# Redesigning a nanobody against a four helix bundle protein

The target is a four helix bundle protein from Flavobacteriales.

Target sequence (possibly one domain of the protein): MRFTSKSDLLLPLHHIQRAIHAFFAEVNEQALQLIMHHPECEAEAQRIVRKSNSLLRQHIGTFKSTLWQTNTDSAALKKLCNDAQTDSLKLLRRIQQAAANPEAFAAARPTNKKA

Starting nanobody, numbered sequentially rather than by an antibody scheme: DVQLQESGGGSVQAGGSLTLSCTASGLIFNIYFMGWYRQAPGKERELIATIRRRGTTSYKDSVQGRFIITRDNTGDNTKSTVTLQMNRLKPEDTAVYYCNTVNRVTFRRTWGQGTRVTVSS

Predicted starting complex, target first:
Amino acid sequence: MRFTSKSDLLLPLHHIQRAIHAFFAEVNEQALQLIMHHPECEAEAQRIVRKSNSLLRQHIGTFKSTLWQTNTDSAALKKLCNDAQTDSLKLLRRIQQAAANPEAFAAARPTNKKA
Amino acid sequence: DVQLQESGGGSVQAGGSLTLSCTASGLIFNIYFMGWYRQAPGKERELIATIRRRGTTSYKDSVQGRFIITRDNTGDNTKSTVTLQMNRLKPEDTAVYYCNTVNRVTFRRTWGQGTRVTVSS
């Protein structure tokens, strides 16, 4: 990503914000698939989604705080995006680990008391 | 959240057919999938068929080709009905069958009350 003036930053800033949202939207979609295929992982998937939503808010907040600075450059914007992506990948790995061993969550799954 | 109403269970001879129905009402726009699980006596509950919001279906190997899951949202946009057509039933299909859904916004699962299917030799 390249910037030649401050007006050039406005279009890439919208794309970066959309990318950050997309990273955590993918986490949440994969959590839904985890619940669908492995009902015993429901509580773990819900914990992952709560963390995902919290991290999204944190990264959007950091992004907006960086916009108050008049000296933002392409390295700072790349770091913002990379930091958000790193957090999202940690959550995707956590989903993958749960899907690979759903029996580890069998004691935590809800019992069907009135089914 | 949604509420689930199941129907269609009962007893049949081996080789027979049954149709199960599950109607979701309430916040049906938020449904990610609807599906059927079953629990045979002494066994764990197992996922046997799903239909996702966008229509993709999935089946457990032991029922594929015999069971058909379909969804009908026509007529009443406050309800979503899923049907499980069970053909060529076998005694090992004897179980309590549970309708199930997950809310794509809250990630909460809702279970139906269960309906008993008995297949006699």

All structures and binding outcomes here are computed predictions, with no affinity measurements behind them.

## 1. What does Phe107Leu do in CDR3?

Predicted binding is weaker than for the parent, the best design so far, which here is the starting nanobody. The binder's Phe107 lies against the target's helical residues Asn28, Ala31, Leu32, Ile35 and Val49, and makes a backbone hydrogen bond with target Gln46. With leucine, the complex cannot be modelled reliably. Leucine is hydrophobic too, but probably covers this broad patch less well than a flat ring.

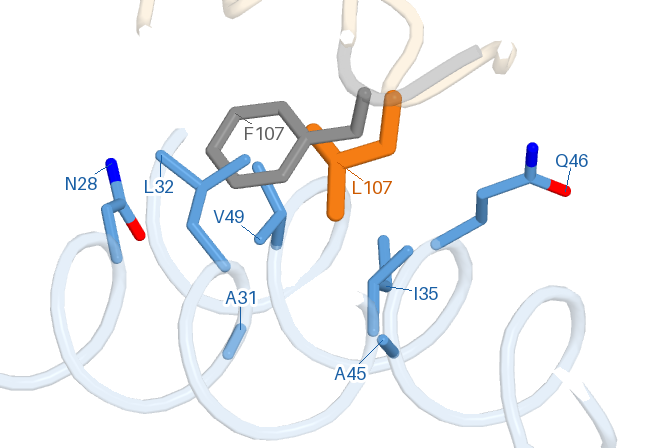
Phe107Leu is shown near target Ala31, Leu32, Ile35 and Val49, with the old side chain gray, the new one orange and the target's residues blue. Dashes in these pictures mark polar contacts in a single prediction; a bond that most other predictions lack is treated as absent in the text.

## 2. How does Phe107Ile compare?

This candidate is also a poorer predicted binder than the parent. Isoleucine branches close to the backbone and has less reach than phenylalanine, and again no dependable binding arrangement emerges. Hydrophobicity alone seems insufficient here, so Phe107 stays.

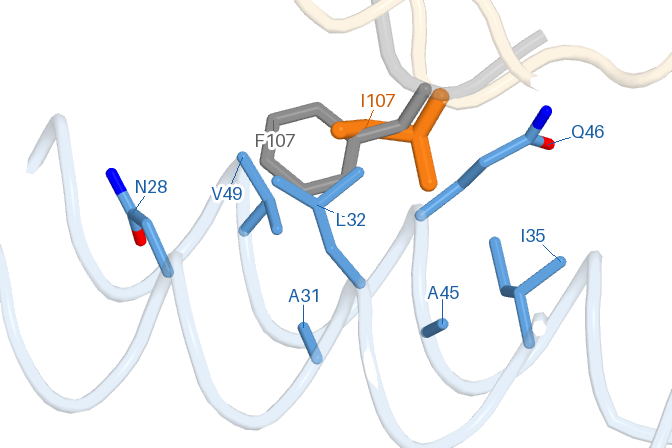
Phe107Ile is shown near target Asn28, Ala31, Leu32, Ile35 and Val49.

## 3. What follows from Ser58Ile in CDR2?

The candidate is predicted to bind much more tightly and becomes the parent. Serine has no lasting contact with the target, whereas isoleucine rests against target Met36 and His37. Elsewhere, binder Phe33 gains contact with target Ile35, while binder Val102 loses its packing there and binder Arg109 loses its hydrogen bond to the Ile35 backbone. A nonpolar side chain suits methionine, but with several contacts changing, the gain need not come from that pairing.

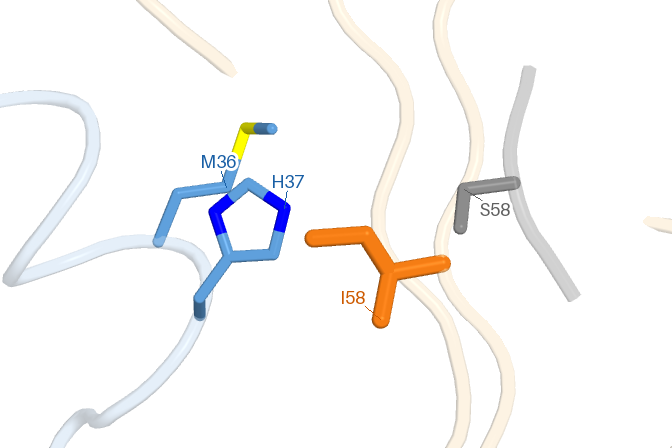
Ser58Ile is shown beside target Met36 and His37.

## 4. What happens with Phe33Ala in CDR1?

Predicted binding is much weaker, and the parent stays. The binder's Phe33 covers target Ile35 and Met36, but alanine reaches only Met36. Binder Tyr32 also comes against Met36, evidently without making up the loss. Trading a ring for a methyl group probably leaves this hydrophobic stretch of helix poorly covered.

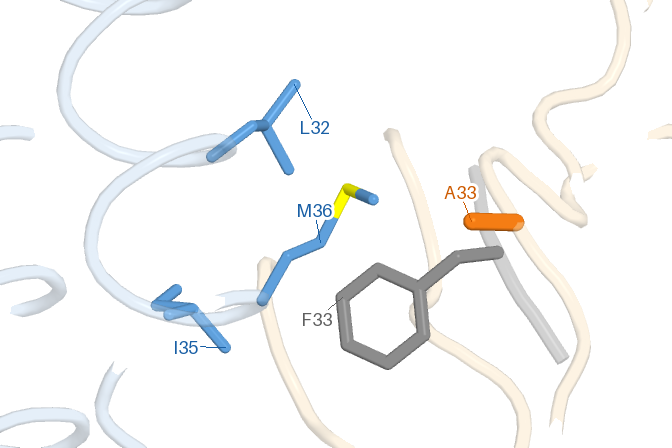
Phe33Ala is shown with target Leu32, Ile35 and Met36.

## 5. How does Val102Leu fare in CDR3?

It makes a better predicted binder and is carried forward alongside Ile58. The binder's valine only grazes target Leu32 and Ile35, while leucine, longer by one carbon, settles against Ile35. Binder Arg104 also gains contact with target Leu32. The extra reach plausibly closes a gap between nonpolar surfaces.

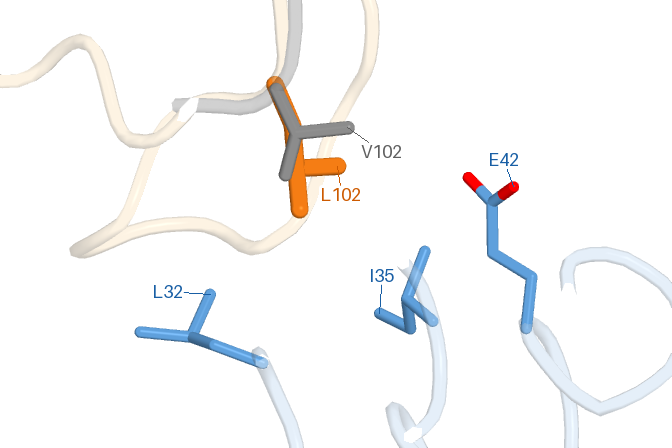
Val102Leu is shown with target Leu32, Ile35 and Glu42.

## 6. What is the effect of Arg104Val in CDR3?

This candidate is predicted to bind far more weakly than the parent. The binder's Arg104 forms a salt bridge with target Glu29 and lies against target Leu32, uses that suit its charged tip and long hydrocarbon stem. Valine has neither the charge nor the length, and the model finds no convincing way to dock it.

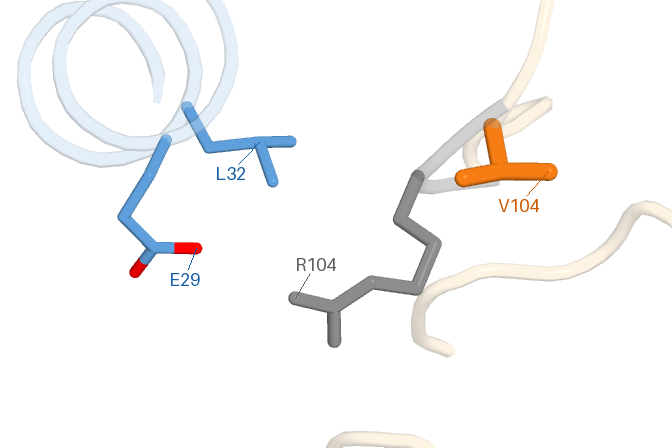
Arg104Val is shown with target Glu29 and Leu32.

## 7. And what of Arg104Phe?

Predicted binding is again much weaker, so Arg104 remains. Phenylalanine offers more nonpolar surface than valine but cannot pair with the charge of target Glu29, and the complex is too uncertain to read contacts from. Bulk does not appear to substitute for a flexible, positive side chain.

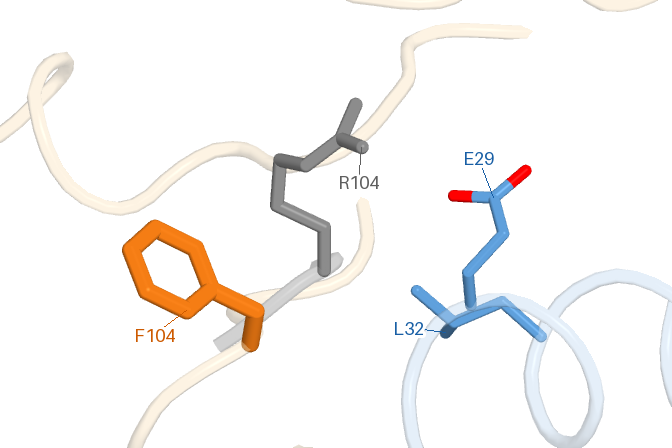
Arg104Phe is shown with target Glu29 and Leu32.

## 8. Where does Arg109Ser in CDR3 lead?

Predicted binding is stronger, and this candidate becomes the parent. Arginine lies against target Glu42 and forms a salt bridge with it; serine instead hydrogen bonds to Glu42 through both backbone and side chain.

The nanobody also shifts on the target. Its framework Tyr37 gains a hydrogen bond to the backbone of target Met36, its framework Leu47 meets Met36, and its Leu102 reaches target Leu32. Meanwhile binder Phe33 leaves target Ile35 and binder Arg52 leaves Met36. The smaller residue may permit a better overall fit, worth more than the salt bridge.

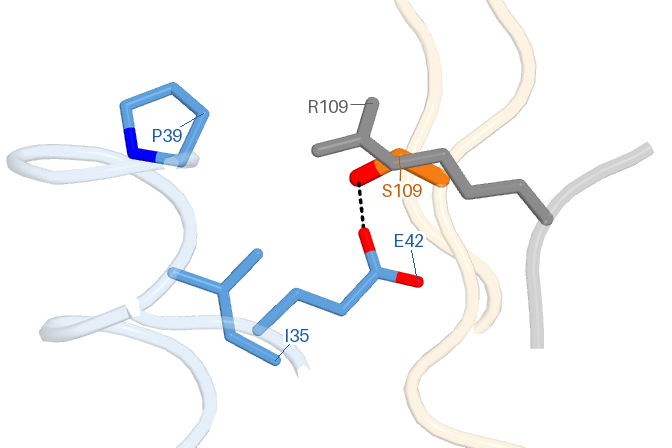
Arg109Ser is shown with target Ile35, Pro39 and Glu42.

## 9. What does Tyr32Asn change in CDR1?

The candidate is a poorer predicted binder and is set aside. The binder's Tyr32 hydrogen bonds to target Glu29 and Gln33 while resting against target Glu29 and Leu32. Asparagine keeps only the Leu32 contact, probably because it is too short to place its polar group as tyrosine does. Binder Phe33 and Arg52 pick up contact with target Leu32, but binder Arg104 loses it, and binder Thr50 parts from target Met36.

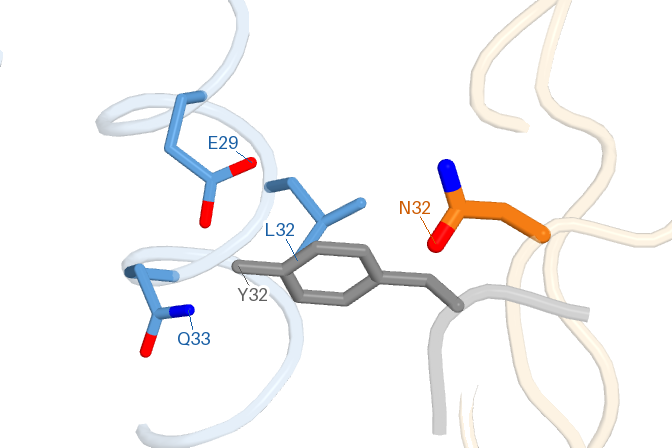
Tyr32Asn is shown with target Glu29, Leu32 and Gln33.

## 10. How does Ser109Pro turn out?

It is predicted to bind more weakly than the parent. Proline still touches target Glu42, but serine's hydrogen bonds to that residue are gone. Proline has neither a hydroxyl nor a backbone NH to donate, and it stiffens the loop. Losing those donors is a likely cause, and Ser109 stays.

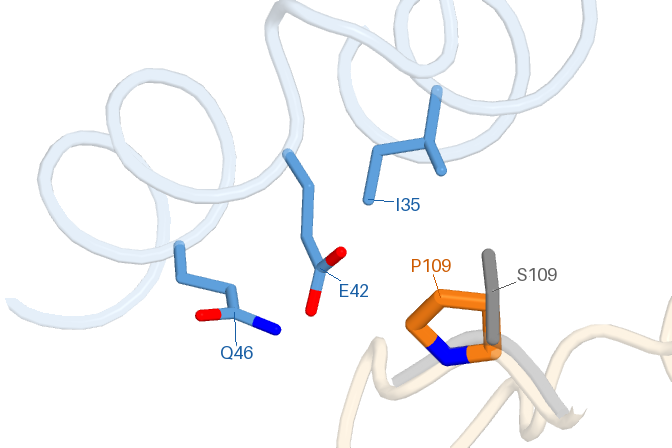
Ser109Pro is shown with target Ile35, Glu42 and Gln46.

## 11. What comes of Arg108Asn in CDR3?

Predicted binding is weaker, and the replacement is dropped. The binder's Arg108 only brushes target Glu42 and Gln46, while asparagine makes a hydrogen bond to Gln46. The contacts therefore do not explain the result. Arginine might contribute through general attraction to the nearby glutamate, or through the shape of the loop.

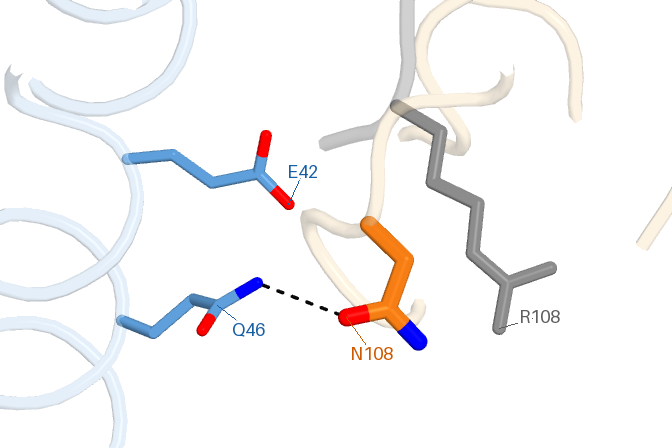
Arg108Asn is shown with target Glu42 and Gln46.

## 12. What does Arg104Leu do?

It gives a far poorer predicted binder. In the current parent, Arg104 lies against target Leu32 but no longer shows a steady salt bridge to target Glu29. Leucine might seem a natural partner for Leu32, yet the candidate has no reliable modelled complex. The visible contact thus seems to capture only part of arginine's role, which may include its charge and length.

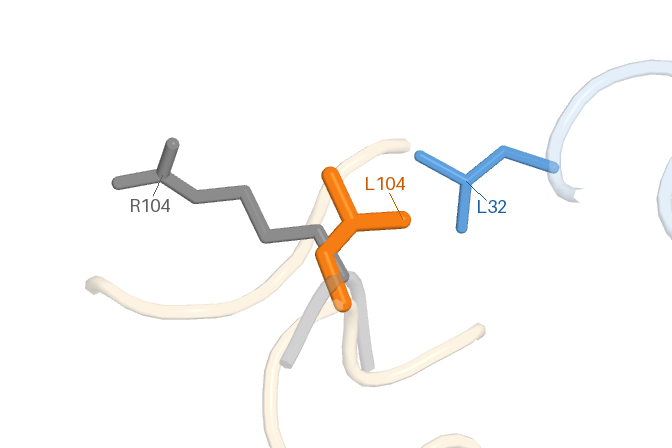
Arg104Leu is shown near target Leu32, with the variant laid onto the parent's pose.

## 13. How does Arg108Phe perform?

This candidate is predicted to bind much more weakly. The ring lies against target Gln46, which arginine only skims, and the nanobody shifts position. A bulky nonpolar group may suit this polar surface poorly. Both replacements at position 108 gain a contact while removing a positive charge, so that charge may matter more, and Arg108 is kept.

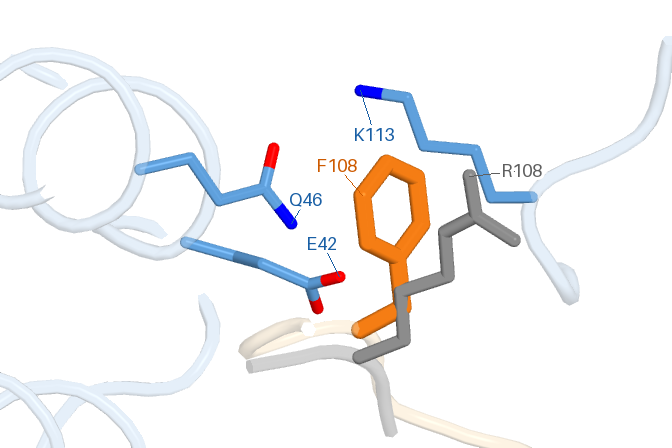
Arg108Phe is shown with target Glu42, Gln46 and Lys113.

## 14. What follows from Phe107Ser?

Predicted binding is far weaker than the parent's. The binder's Phe107 still spans target Asn28, Ala31, Leu32, Ile35 and Val49, with its backbone bonded to target Gln46. Small, polar serine cannot cover such a surface, and its complex cannot be placed with confidence. Together with the leucine and isoleucine results, this suggests that the large ring anchors the interface.

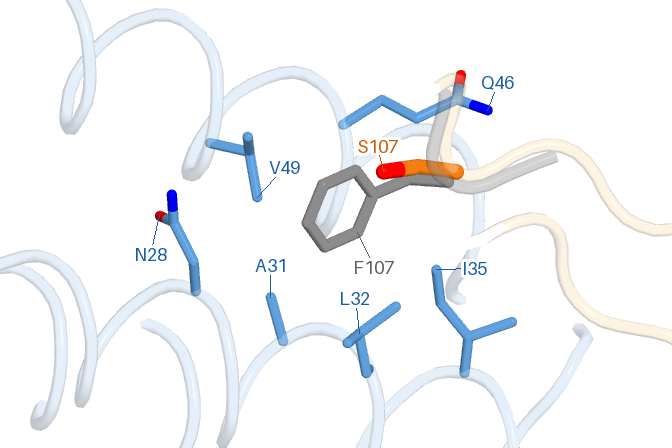
Phe107Ser is shown near target Ala31, Leu32, Ile35 and Val49, with the variant laid onto the parent's pose.

## 15. What is the effect of Asn103Tyr in CDR3?

The candidate is a much poorer predicted binder, so the parent stays. The binder's asparagine makes only glancing contact with target Leu32, and tyrosine makes no lasting target contact at all. Binder Leu47 also loses touch with target Met36. These changes hardly explain so large a drop; Asn103 may help shape the loop that presents Leu102 and Arg104.

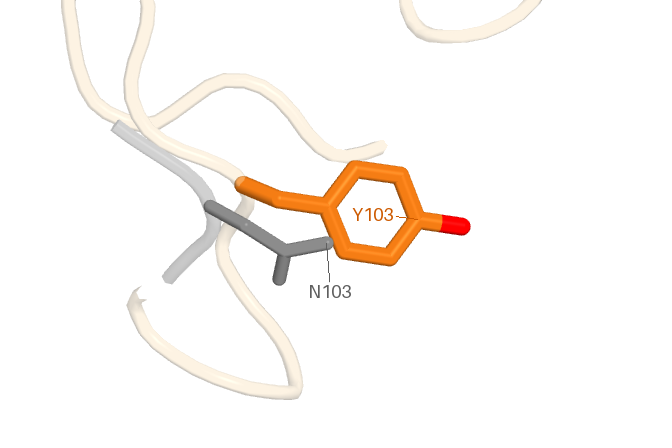
Asn103Tyr is shown with the old binder laid onto the new pose, and no target residue is close enough to be drawn.

## 16. How does Ile58Thr compare?

Predicted binding is essentially unchanged, and the parent keeps Ile58. Threonine gives up isoleucine's contacts with target Met36 and His37, so those contacts appear dispensable in this parent and may not explain the earlier gain over serine. Both isoleucine and threonine branch next to the backbone, which could favor the local strand shape. Alternatively, the replacements adopted since then may have made this position less important.

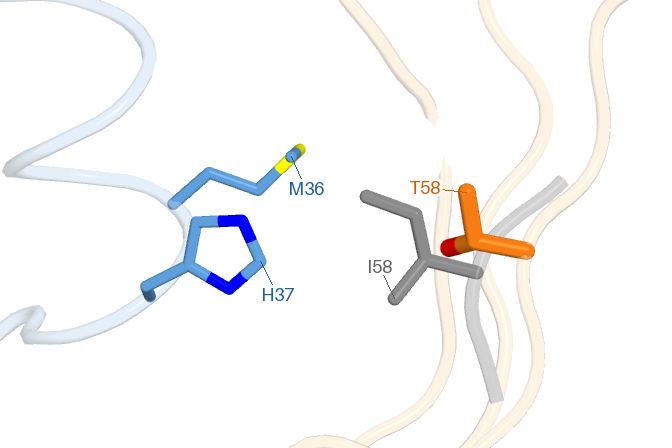
Ile58Thr is shown beside target Met36 and His37.

## 17. What happens with Arg52Ile in CDR2?

It is predicted to bind more weakly and is not kept. The binder's Arg52 forms a salt bridge with target Glu29, whereas isoleucine sits against target Met36 instead. Several binder residues already surround Met36, so another nonpolar neighbor probably adds less than the lost charge pairing takes away.

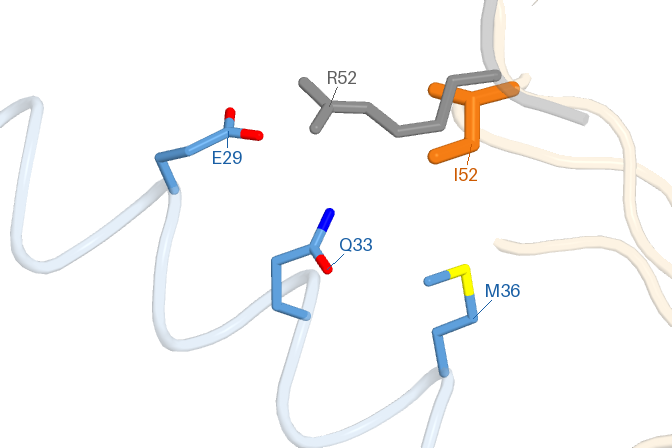
Arg52Ile is shown with target Glu29, Gln33 and Met36.

## 18. How does Arg104Ile fare?

Predicted binding is much weaker. The parent's arginine rests against target Leu32, but with isoleucine no trustworthy arrangement is found. Valine, phenylalanine, leucine and isoleucine differ in size and shape yet share this outcome, which points to their common lack of a charged, flexible end.

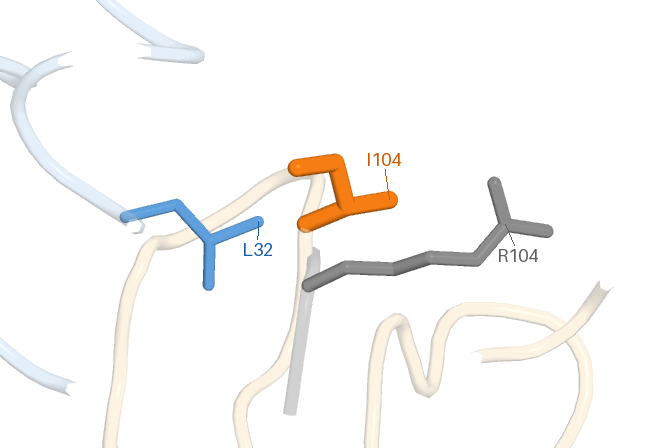
Arg104Ile is shown near target Leu32.

## 19. What does Arg104Lys do?

The candidate is predicted to bind about as tightly as the parent, which keeps Arg104. Lysine preserves the contact with target Leu32 and, like arginine, carries a positive charge on a long, flexible stem. Those shared features probably matter more here than arginine's particular end group.

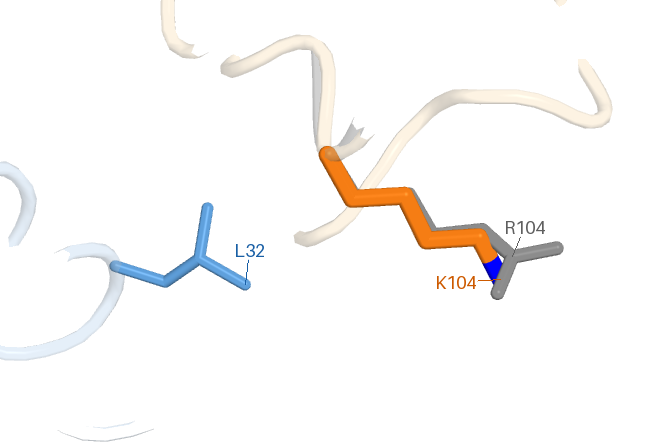
Arg104Lys is shown near target Leu32.

## What does this target want from a binder?

The best design carries Ser58Ile, Val102Leu and Arg109Ser. It is predicted to bind far more tightly than the starting nanobody, with a confidently modelled interface.

Final sequence: DVQLQESGGGSVQAGGSLTLSCTASGLIFNIYFMGWYRQAPGKERELIATIRRRGTTIYKDSVQGRFIITRDNTGDNTKSTVTLQMNRLKPEDTAVYYCNTLNRVTFRSTWGQGTRVTVSS

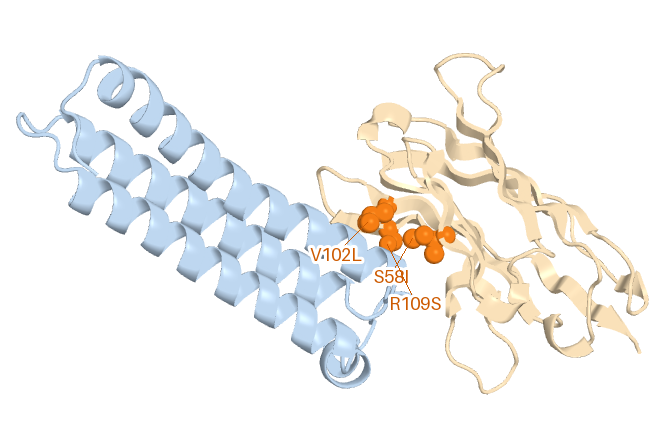
The whole final complex is shown with the target pale blue, the binder pale orange and the side chains that differ from the start as orange spheres.

The predictions favor good nonpolar coverage of the target helix bearing Leu32, Ile35 and Met36. On the binder, that means a large aromatic ring at 107, which also reaches target Val49, leucine rather than valine at 102, and phenylalanine at 33 over target Met36. Binder Leu47, Thr50 and Ile58 also meet Met36, although threonine serves about as well at 58. The binder's framework Tyr37 bonds to the Met36 backbone and joins Trp111 against the target's loop residue Pro39.

Around this core, the predictions favor polar and positive partners. Target Glu29 is met by binder Arg52 and by binder Tyr32, which also bonds to target Gln33. Binder position 104 does best with a long, positive side chain, arginine or lysine, and position 109 with a small hydrogen bond donor facing target Glu42.

The predictions argue against shrinking the binder's aromatic residues at 32, 33 or 107, putting hydrophobic side chains at 52 or 104, or placing proline at 109. They also favor keeping binder Asn103 and Arg108, whose light contact with the target understates how much predicted binding suffers under the replacements tried.